# Tuning a nanobody against a HIRAN domain-containing protein

Target, a HIRAN domain-containing protein from Micrococcales (possibly one domain of it): MTTRTRVKGSAYAVSDAERARYGGREHLLIAEPDNEADPSAVAAYGKGHRVGYLSTARAASLAPLLAQLPGDAFRVTGSSTTSSTIVLWVDVPKVEPLRRFVRSSA

Starting nanobody, numbered sequentially rather than by an antibody scheme: QVQLQESGGGLVQPGGSLRLSCAASGSTFRYYDTGWYRQPPGKQREWVATILRGGKTLYADSVKGRFAISRDNAKNTVYLQMNDLKPEDTAVYYCNANTPRGDSWGQGTQVTVSS

Here is the predicted structure of the unmutated complex.
């Protein structure tokens, strides 16, 4: 199962125009172990472009598990909501089911 | 502000290869994610490949295994090696740098795959 998670704007200014252009129904989650500000950071990408980050708490729990999966990126379902600004959402796997999946795939 | 200039496009037969280059000035590629996008005739611009500032590479499904993106930091240039070209790869190819101040785009280079 998954949980719907907000993609945060982070220290990088991602404009509403960029969220509209690159946001969509599919996003990639990519761990950034070389991120000097937060080595546990997990970025979200849409159509090849960064659209934000997972929260620090969410990223800390997911990044170690994502690192054990094959490939450089983890594909997730995306959505958006719009009011005064565009908010992007991604459906991330819950930690315990993902941990079991990673173990059974090893 | 980074400025981007693409080169290397041209006319090639199906099955052929081309290497596109994207030279940057005003800043260095090692600070930014850099991508290639293409606009086929009569269609919207679509993503092709991205090289992250940390060196990881991402590819659209339609080009995986045929295209390779790389970066030469000494030359401040990003490359797109395109192999096994097909008529559907015909497009104007654009380089993009994902900067904190927004996207910077090159002018584009035409790739035409035709017998």

The target site comprised strand residues Leu28, Ile30, Tyr45, His49, Arg50 and Arg75, helical Glu18 and Tyr22, and loops carrying Tyr12, Glu32, Lys47, Gly48 and Asp72. All structures and binding effects here were computed, and none was tested experimentally. Each mutant was compared with the parent, the best nanobody up to that point.

## 1. Binder positions 50 and 96

The first mutant combined Thr50 to Asp in CDR2 with Asn96 to Arg in CDR3. Thr50 had hydrogen-bonded to the target's Gly48 backbone; Asn96 had no stable partner. Predicted affinity was far lower, and the complex could not be modeled reliably. A carboxylate may suit that backbone poorly, though either charge could have been responsible.

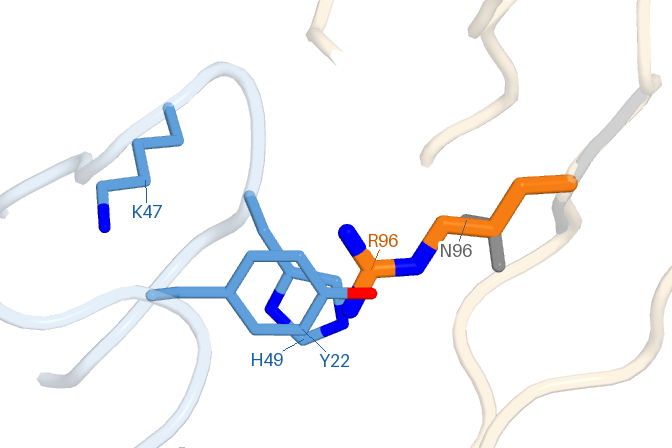
Asn96 to Arg, overlaid on the parent's pose near target Tyr22, Lys47 and His49, with the old side chain gray, the new orange and the target blue. Here and below, any dashes link polar atoms that lie close in one sampled model; the text counts only contacts that most of the models share.

## 2. Binder positions 52, 53, 57 and 103

The substitutions were Leu52 to Ile, Arg53 to Asp, Thr57 to Lys and Asp103 to His. On the target, Leu52 had packed against Ile30 and Tyr45, Arg53 had paired with Glu32, Thr57 had brushed Asp72, and Asp103 had hydrogen-bonded to Tyr22 and His49. The predicted loss was large, with no dependable pose. Placing an acid near target Glu32 was one plausible cause.

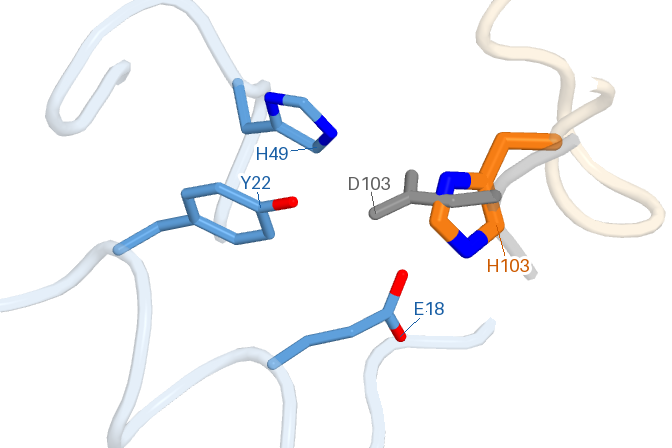
Asp103 to His, with target Glu18, Tyr22 and His49.

## 3. Binder positions 33, 52, 53 and 102

Asp33 to Asn accompanied Leu52 to Ile, Arg53 to Phe and Gly102 to Leu. In CDR1, Asp33 had hydrogen-bonded to target Tyr45 and salt-bridged target Arg50, while Gly102 had grazed target Glu18. By the model, this mutant was far less likely to bind. Its placement was uncertain, but neutralizing positions 33 and 53 would have removed their salt bridges.

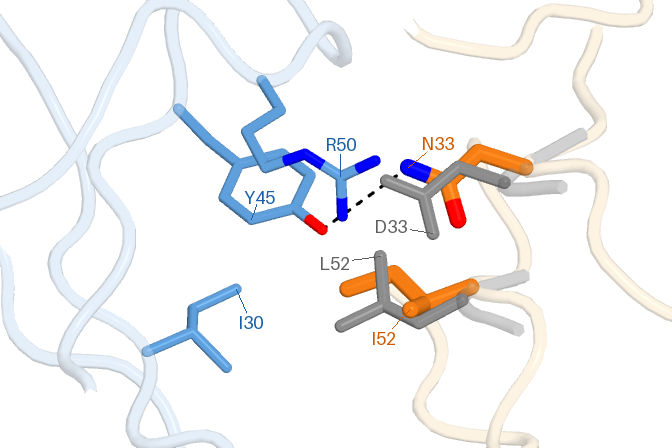
Asp33 to Asn and Leu52 to Ile, with target Ile30, Tyr45 and Arg50.

## 4. Binder positions 52 and 98

Leu52 to Trp was paired with Asn98 to Glu, replacing side chains that had touched target Ile30 and Tyr45, and target His49, respectively. The pair was predicted to be severely damaging, and no convincing complex emerged. The indole may have been too bulky, or the acid unwelcome near target Glu18.

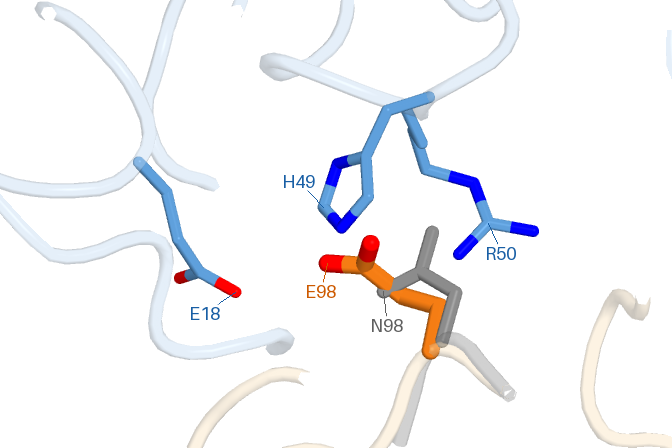
Asn98 to Glu, overlaid on the parent's pose, with target Glu18, His49 and Arg50.

## 5. Binder positions 52, 53, 99 and 101

Leu52 to Val and Arg53 to Lys altered the CDR2 contacts with target Ile30, Tyr45 and Glu32, while Thr99 to Met and Arg101 to Ser replaced CDR3 residues without stable partners. Predicted affinity was higher, and this mutant became the parent.

Val52 kept only target Tyr45, Lys53 lacked the salt bridge, and Met99 brushed target Tyr12. The binder's Thr57 gained a backbone hydrogen bond to target Asp72, while Asp103 lost its bond to target Tyr22. These mixed changes did not explain the gain.

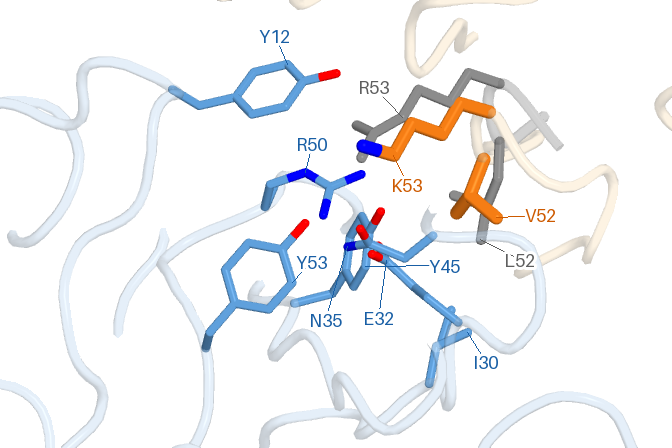
Arg53 to Lys and Leu52 to Val, with target residues including Ile30, Glu32, Tyr45 and Arg50.

## 6. Binder position 57

Thr57 to Leu changed the residue whose backbone had bonded to target Asp72. It was predicted to be tolerated, without benefit, so the parent stayed. Leu57 only grazed Asp72, and binder Lys56 lost its hydrogen bond to the target's Ala31 backbone, suggesting that neither bond was essential.

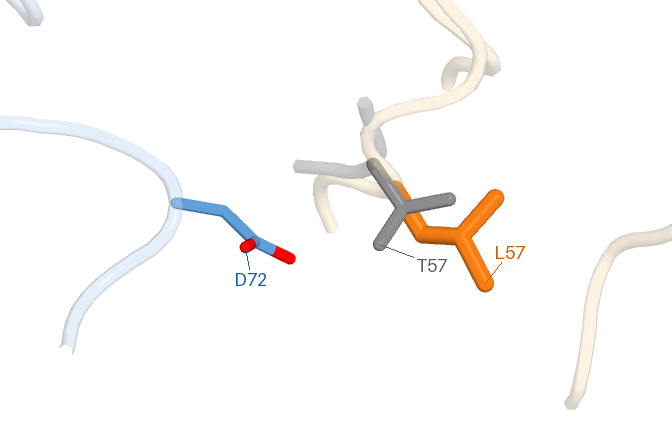
Thr57 to Leu, with target Asp72.

## 7. Binder position 56

Lys56 to Ile replaced a side chain that had lain against target Ile30 and Asp72 and bonded to the Ala31 backbone. The predicted effect was positive, and Ile56 was carried forward.

It kept the packing without the hydrogen bond. Binder Lys53 gained a salt bridge to target Glu32, and Thr57 lost its backbone bond. A hydrocarbon probably covered target Ile30 more cheaply than a flexible, charged lysine.

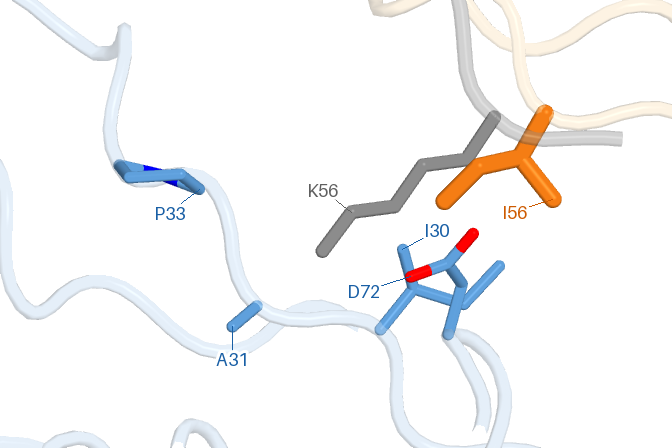
Lys56 to Ile, with target Ile30, Ala31, Pro33 and Asp72.

## 8. Binder positions 29 and 53

Phe29 to Leu came with Lys53 to Arg, the starting residue. Phe29 had no lasting target contact; Lys53 had paired with target Glu32, close to the like-charged Arg50. A predicted gain made this the new parent.

Leu29 also lacked a steady partner, Arg53 only skimmed target Glu32, Asp34, Asn35 and Arg50, and binder Asp103 now packed on target His49. The contacts offered no clear explanation.

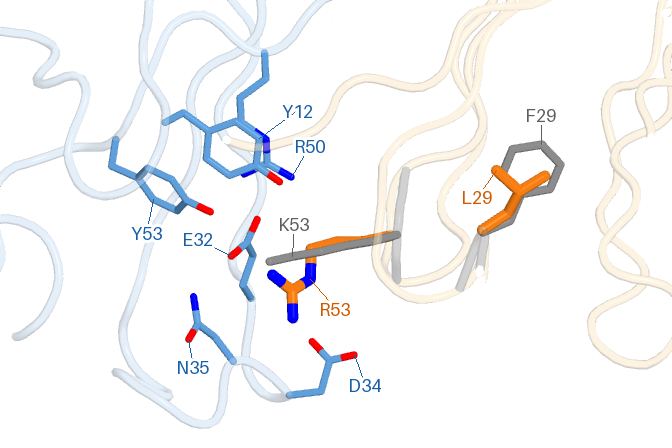
Lys53 to Arg and Phe29 to Leu, with target residues including Tyr12, Glu32, Asp34 and Arg50.

## 9. Binder positions 58 and 100

Leu58 to Asp was combined with Pro100 to Leu. Leu58 had covered target Leu28, Ile30 and Tyr45; Pro100 had rested on target Tyr12, with a main-chain hydrogen bond to Ala13. Predicted affinity was much lower.

Asp58 reached target Arg75 but gave up Ile30 and Tyr45, and Leu100 lost the main-chain bond. The new salt bridge apparently could not compensate.

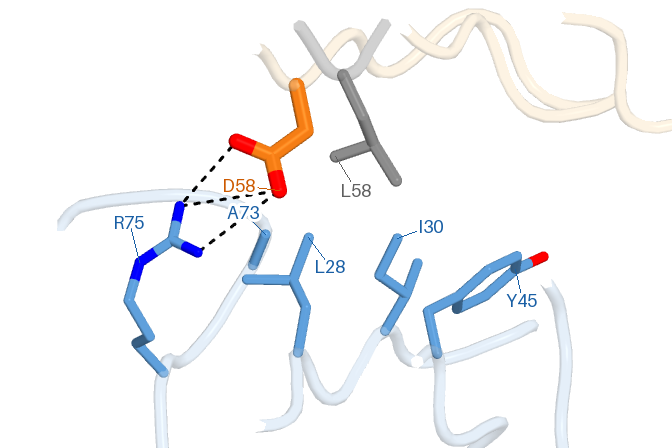
Leu58 to Asp, with target Leu28, Ile30, Tyr45, Ala73 and Arg75.

## 10. Binder positions 56, 58, 98 and 103

This mutant carried Ile56 to Leu, Leu58 to Ile, Asn98 to Phe and Asp103 to Lys. Ile56 and Leu58 had shared target Ile30, Asn98 had made only glancing contacts, and Asp103 had bonded to target His49 near Glu18. The predicted effect was negative.

Phe98 packed on target Tyr12, His49 and Arg50, Lys103 paired with target Glu18, and Leu56 added target Ala73. However, Ile58 lost target Ile30 and Tyr45, and binder Pro100 lost its main-chain bond, which may have outweighed the additions.

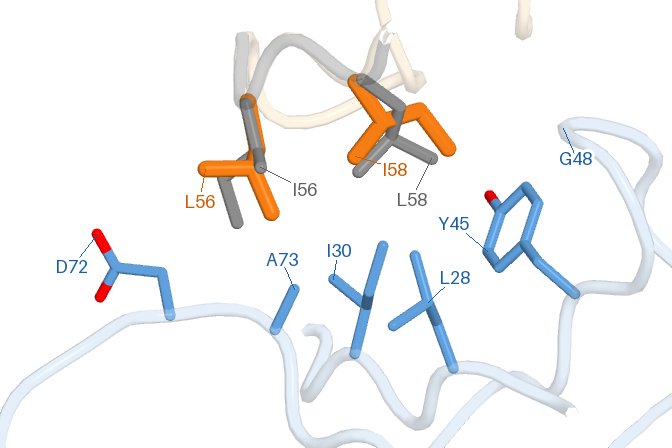
Leu58 to Ile and Ile56 to Leu, with target residues including Leu28, Ile30, Tyr45 and Asp72.

## 11. Binder positions 52, 56, 58 and 103

Val52 to Phe, Ile56 to Val and Leu58 to Lys changed the residues covering target Leu28, Ile30 and Tyr45, and Asp103 to Glu lengthened the partner of target His49. The model found binding much less likely and gave no reliable pose. Crowding at 52 or charge at 58 could have spoiled the nonpolar fit.

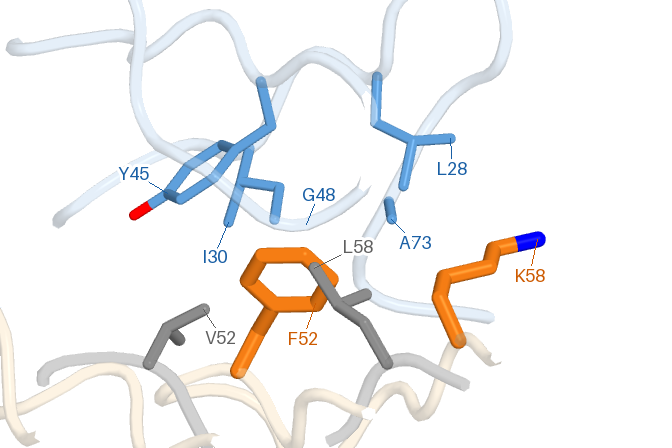
Leu58 to Lys and Val52 to Phe, with target residues including Leu28, Ile30 and Tyr45.

## 12. Binder positions 32, 50, 53 and 98

Here Tyr32 to Arg joined Thr50 to Tyr, Arg53 to Glu and Asn98 to Ser. Thr50 had bonded to target Gly48; the others had touched the target only lightly. A large predicted loss followed, without a trustworthy complex. Glu53 might have repelled target Glu32 and Asp34, or the new tyrosine might not have fitted.

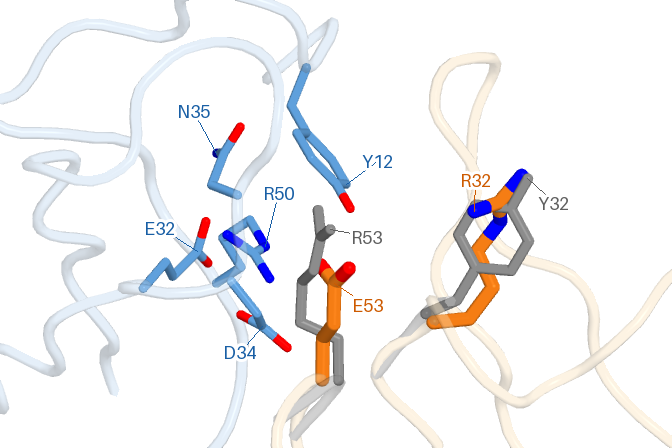
Arg53 to Glu and Tyr32 to Arg, overlaid on the parent's pose, with target residues including Tyr12, Glu32 and Asp34.

## 13. Binder positions 99 and 100

Met99 to Ser and Pro100 to Leu changed neighbors at target Tyr12, which Met99 had brushed and Pro100 had packed against. Together they were predicted to be damaging. Ser99 made no stable contact, and Leu100 only grazed target Tyr12 and Ala13, without the main-chain bond. The loop may have needed proline's rigidity.

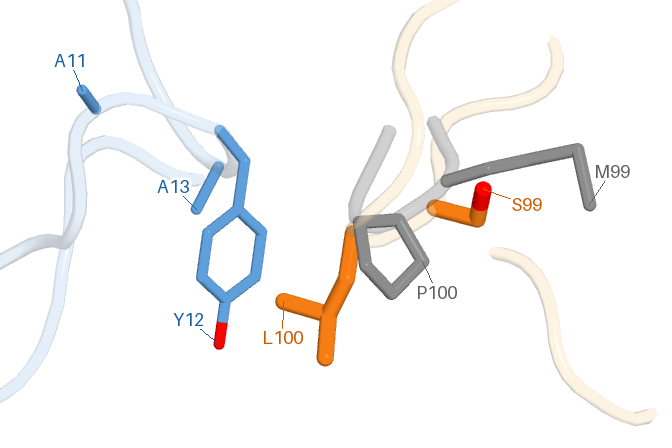
Pro100 to Leu and Met99 to Ser, with target Ala11, Tyr12 and Ala13.

## 14. Binder position 56

Ile56 to Leu was tried alone, at the contact with target Ile30 and Asp72. Predicted affinity was essentially unchanged, and Ile56 stayed. Leu56 added target Ala73, while binder Leu58 slipped off target Tyr45. Either isomer seemed adequate, so mutant 10's loss probably involved its other substitutions.

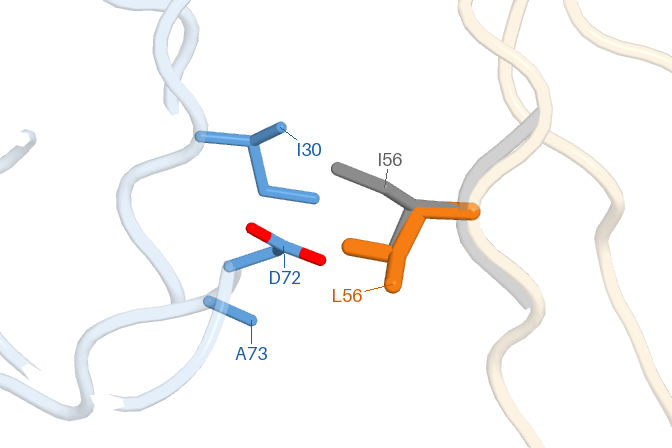
Ile56 to Leu, with target Ile30, Asp72 and Ala73.

## 15. Binder positions 33 and 98

Asp33 to Gln went with Asn98 to Asp. Asp33 had engaged target Tyr45 and Arg50, and Asn98 had skimmed target Tyr12, His49 and Arg50. The predicted effect was strongly negative.

Gln33 bonded instead to the target backbone at Gly48 and Arg50. Asp98 took over the salt bridge but sat near target Glu18, and binder Pro100 lost its main-chain bond. The acid seemed better placed at 33.

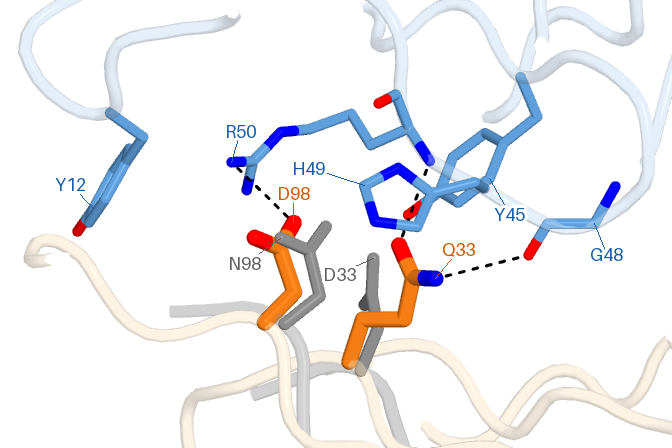
Asp33 to Gln and Asn98 to Asp, with target residues including Tyr45, Gly48, His49 and Arg50.

## 16. Binder positions 52 and 58

Val52 to Leu and Leu58 to Glu replaced two residues that had packed on target Tyr45. Predicted affinity fell sharply. Leu52 regained target Ile30, but Glu58 kept only target Leu28. Since Leu52 had been accommodated in the starting design, the charge at 58 was the likelier cause.

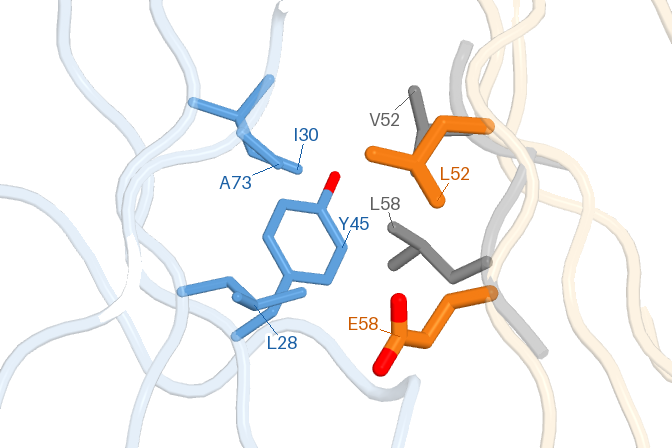
Leu58 to Glu and Val52 to Leu, with target Leu28, Ile30, Tyr45 and Ala73.

## 17. Binder position 100

Pro100 to Phe changed only the residue that had engaged target Tyr12 and the Ala13 backbone. The result was a predicted loss. Phe100 merely grazed both, and binder Asp103 stopped packing on target His49. Like leucine, phenylalanine lost the main-chain bond, suggesting that proline held CDR3 in shape.

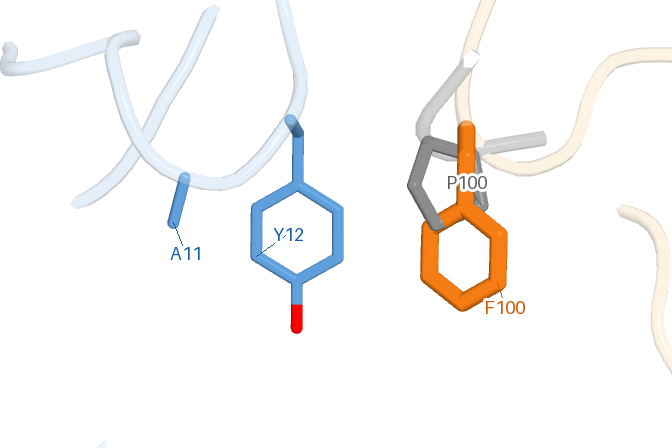
Pro100 to Phe, with target Ala11 and Tyr12.

## The final design

The best design was mutant 8: QVQLQESGGGLVQPGGSLRLSCAASGSTLRYYDTGWYRQPPGKQREWVATIVRGGITLYADSVKGRFAISRDNAKNTVYLQMNDLKPEDTAVYYCNANMPSGDSWGQGTQVTVSS

It differed from the start by Phe29 to Leu, Leu52 to Val, Lys56 to Ile, Thr99 to Met and Arg101 to Ser. Its predicted affinity was far higher, and its interface was modeled with confidence.

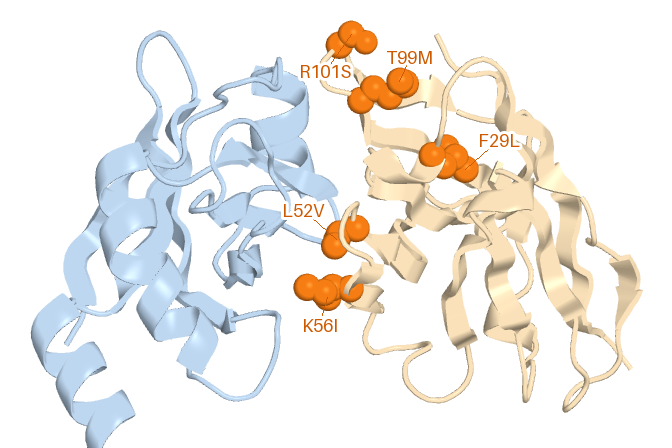
The final complex, with the target pale blue, the binder pale orange and side chains that differ from the start as orange spheres.

## What this target wanted from a binder

The predictions favored aliphatic cover for target Leu28, Ile30 and Tyr45: binder Val52, Ile or Leu at 56, and Leu58. At the target's Tyr12 loop they favored Pro100. Around these, binder Asp33 engaged target Tyr45 and Arg50, Thr50 bonded to the target's Gly48 backbone, and Asp103 to target His49. Framework Trp47, never varied, packed on target Lys47 and Gly48.

The predictions disfavored charge at binder 58, aromatics at 52, acids at 53 or 98, and replacing Asp33, Thr50 or Pro100. Of these, only the proline was tested alone, so the rest remain inferences from combined substitutions. New salt bridges did not rescue mutants that gave up the nonpolar packing or the main-chain bond to target Ala13.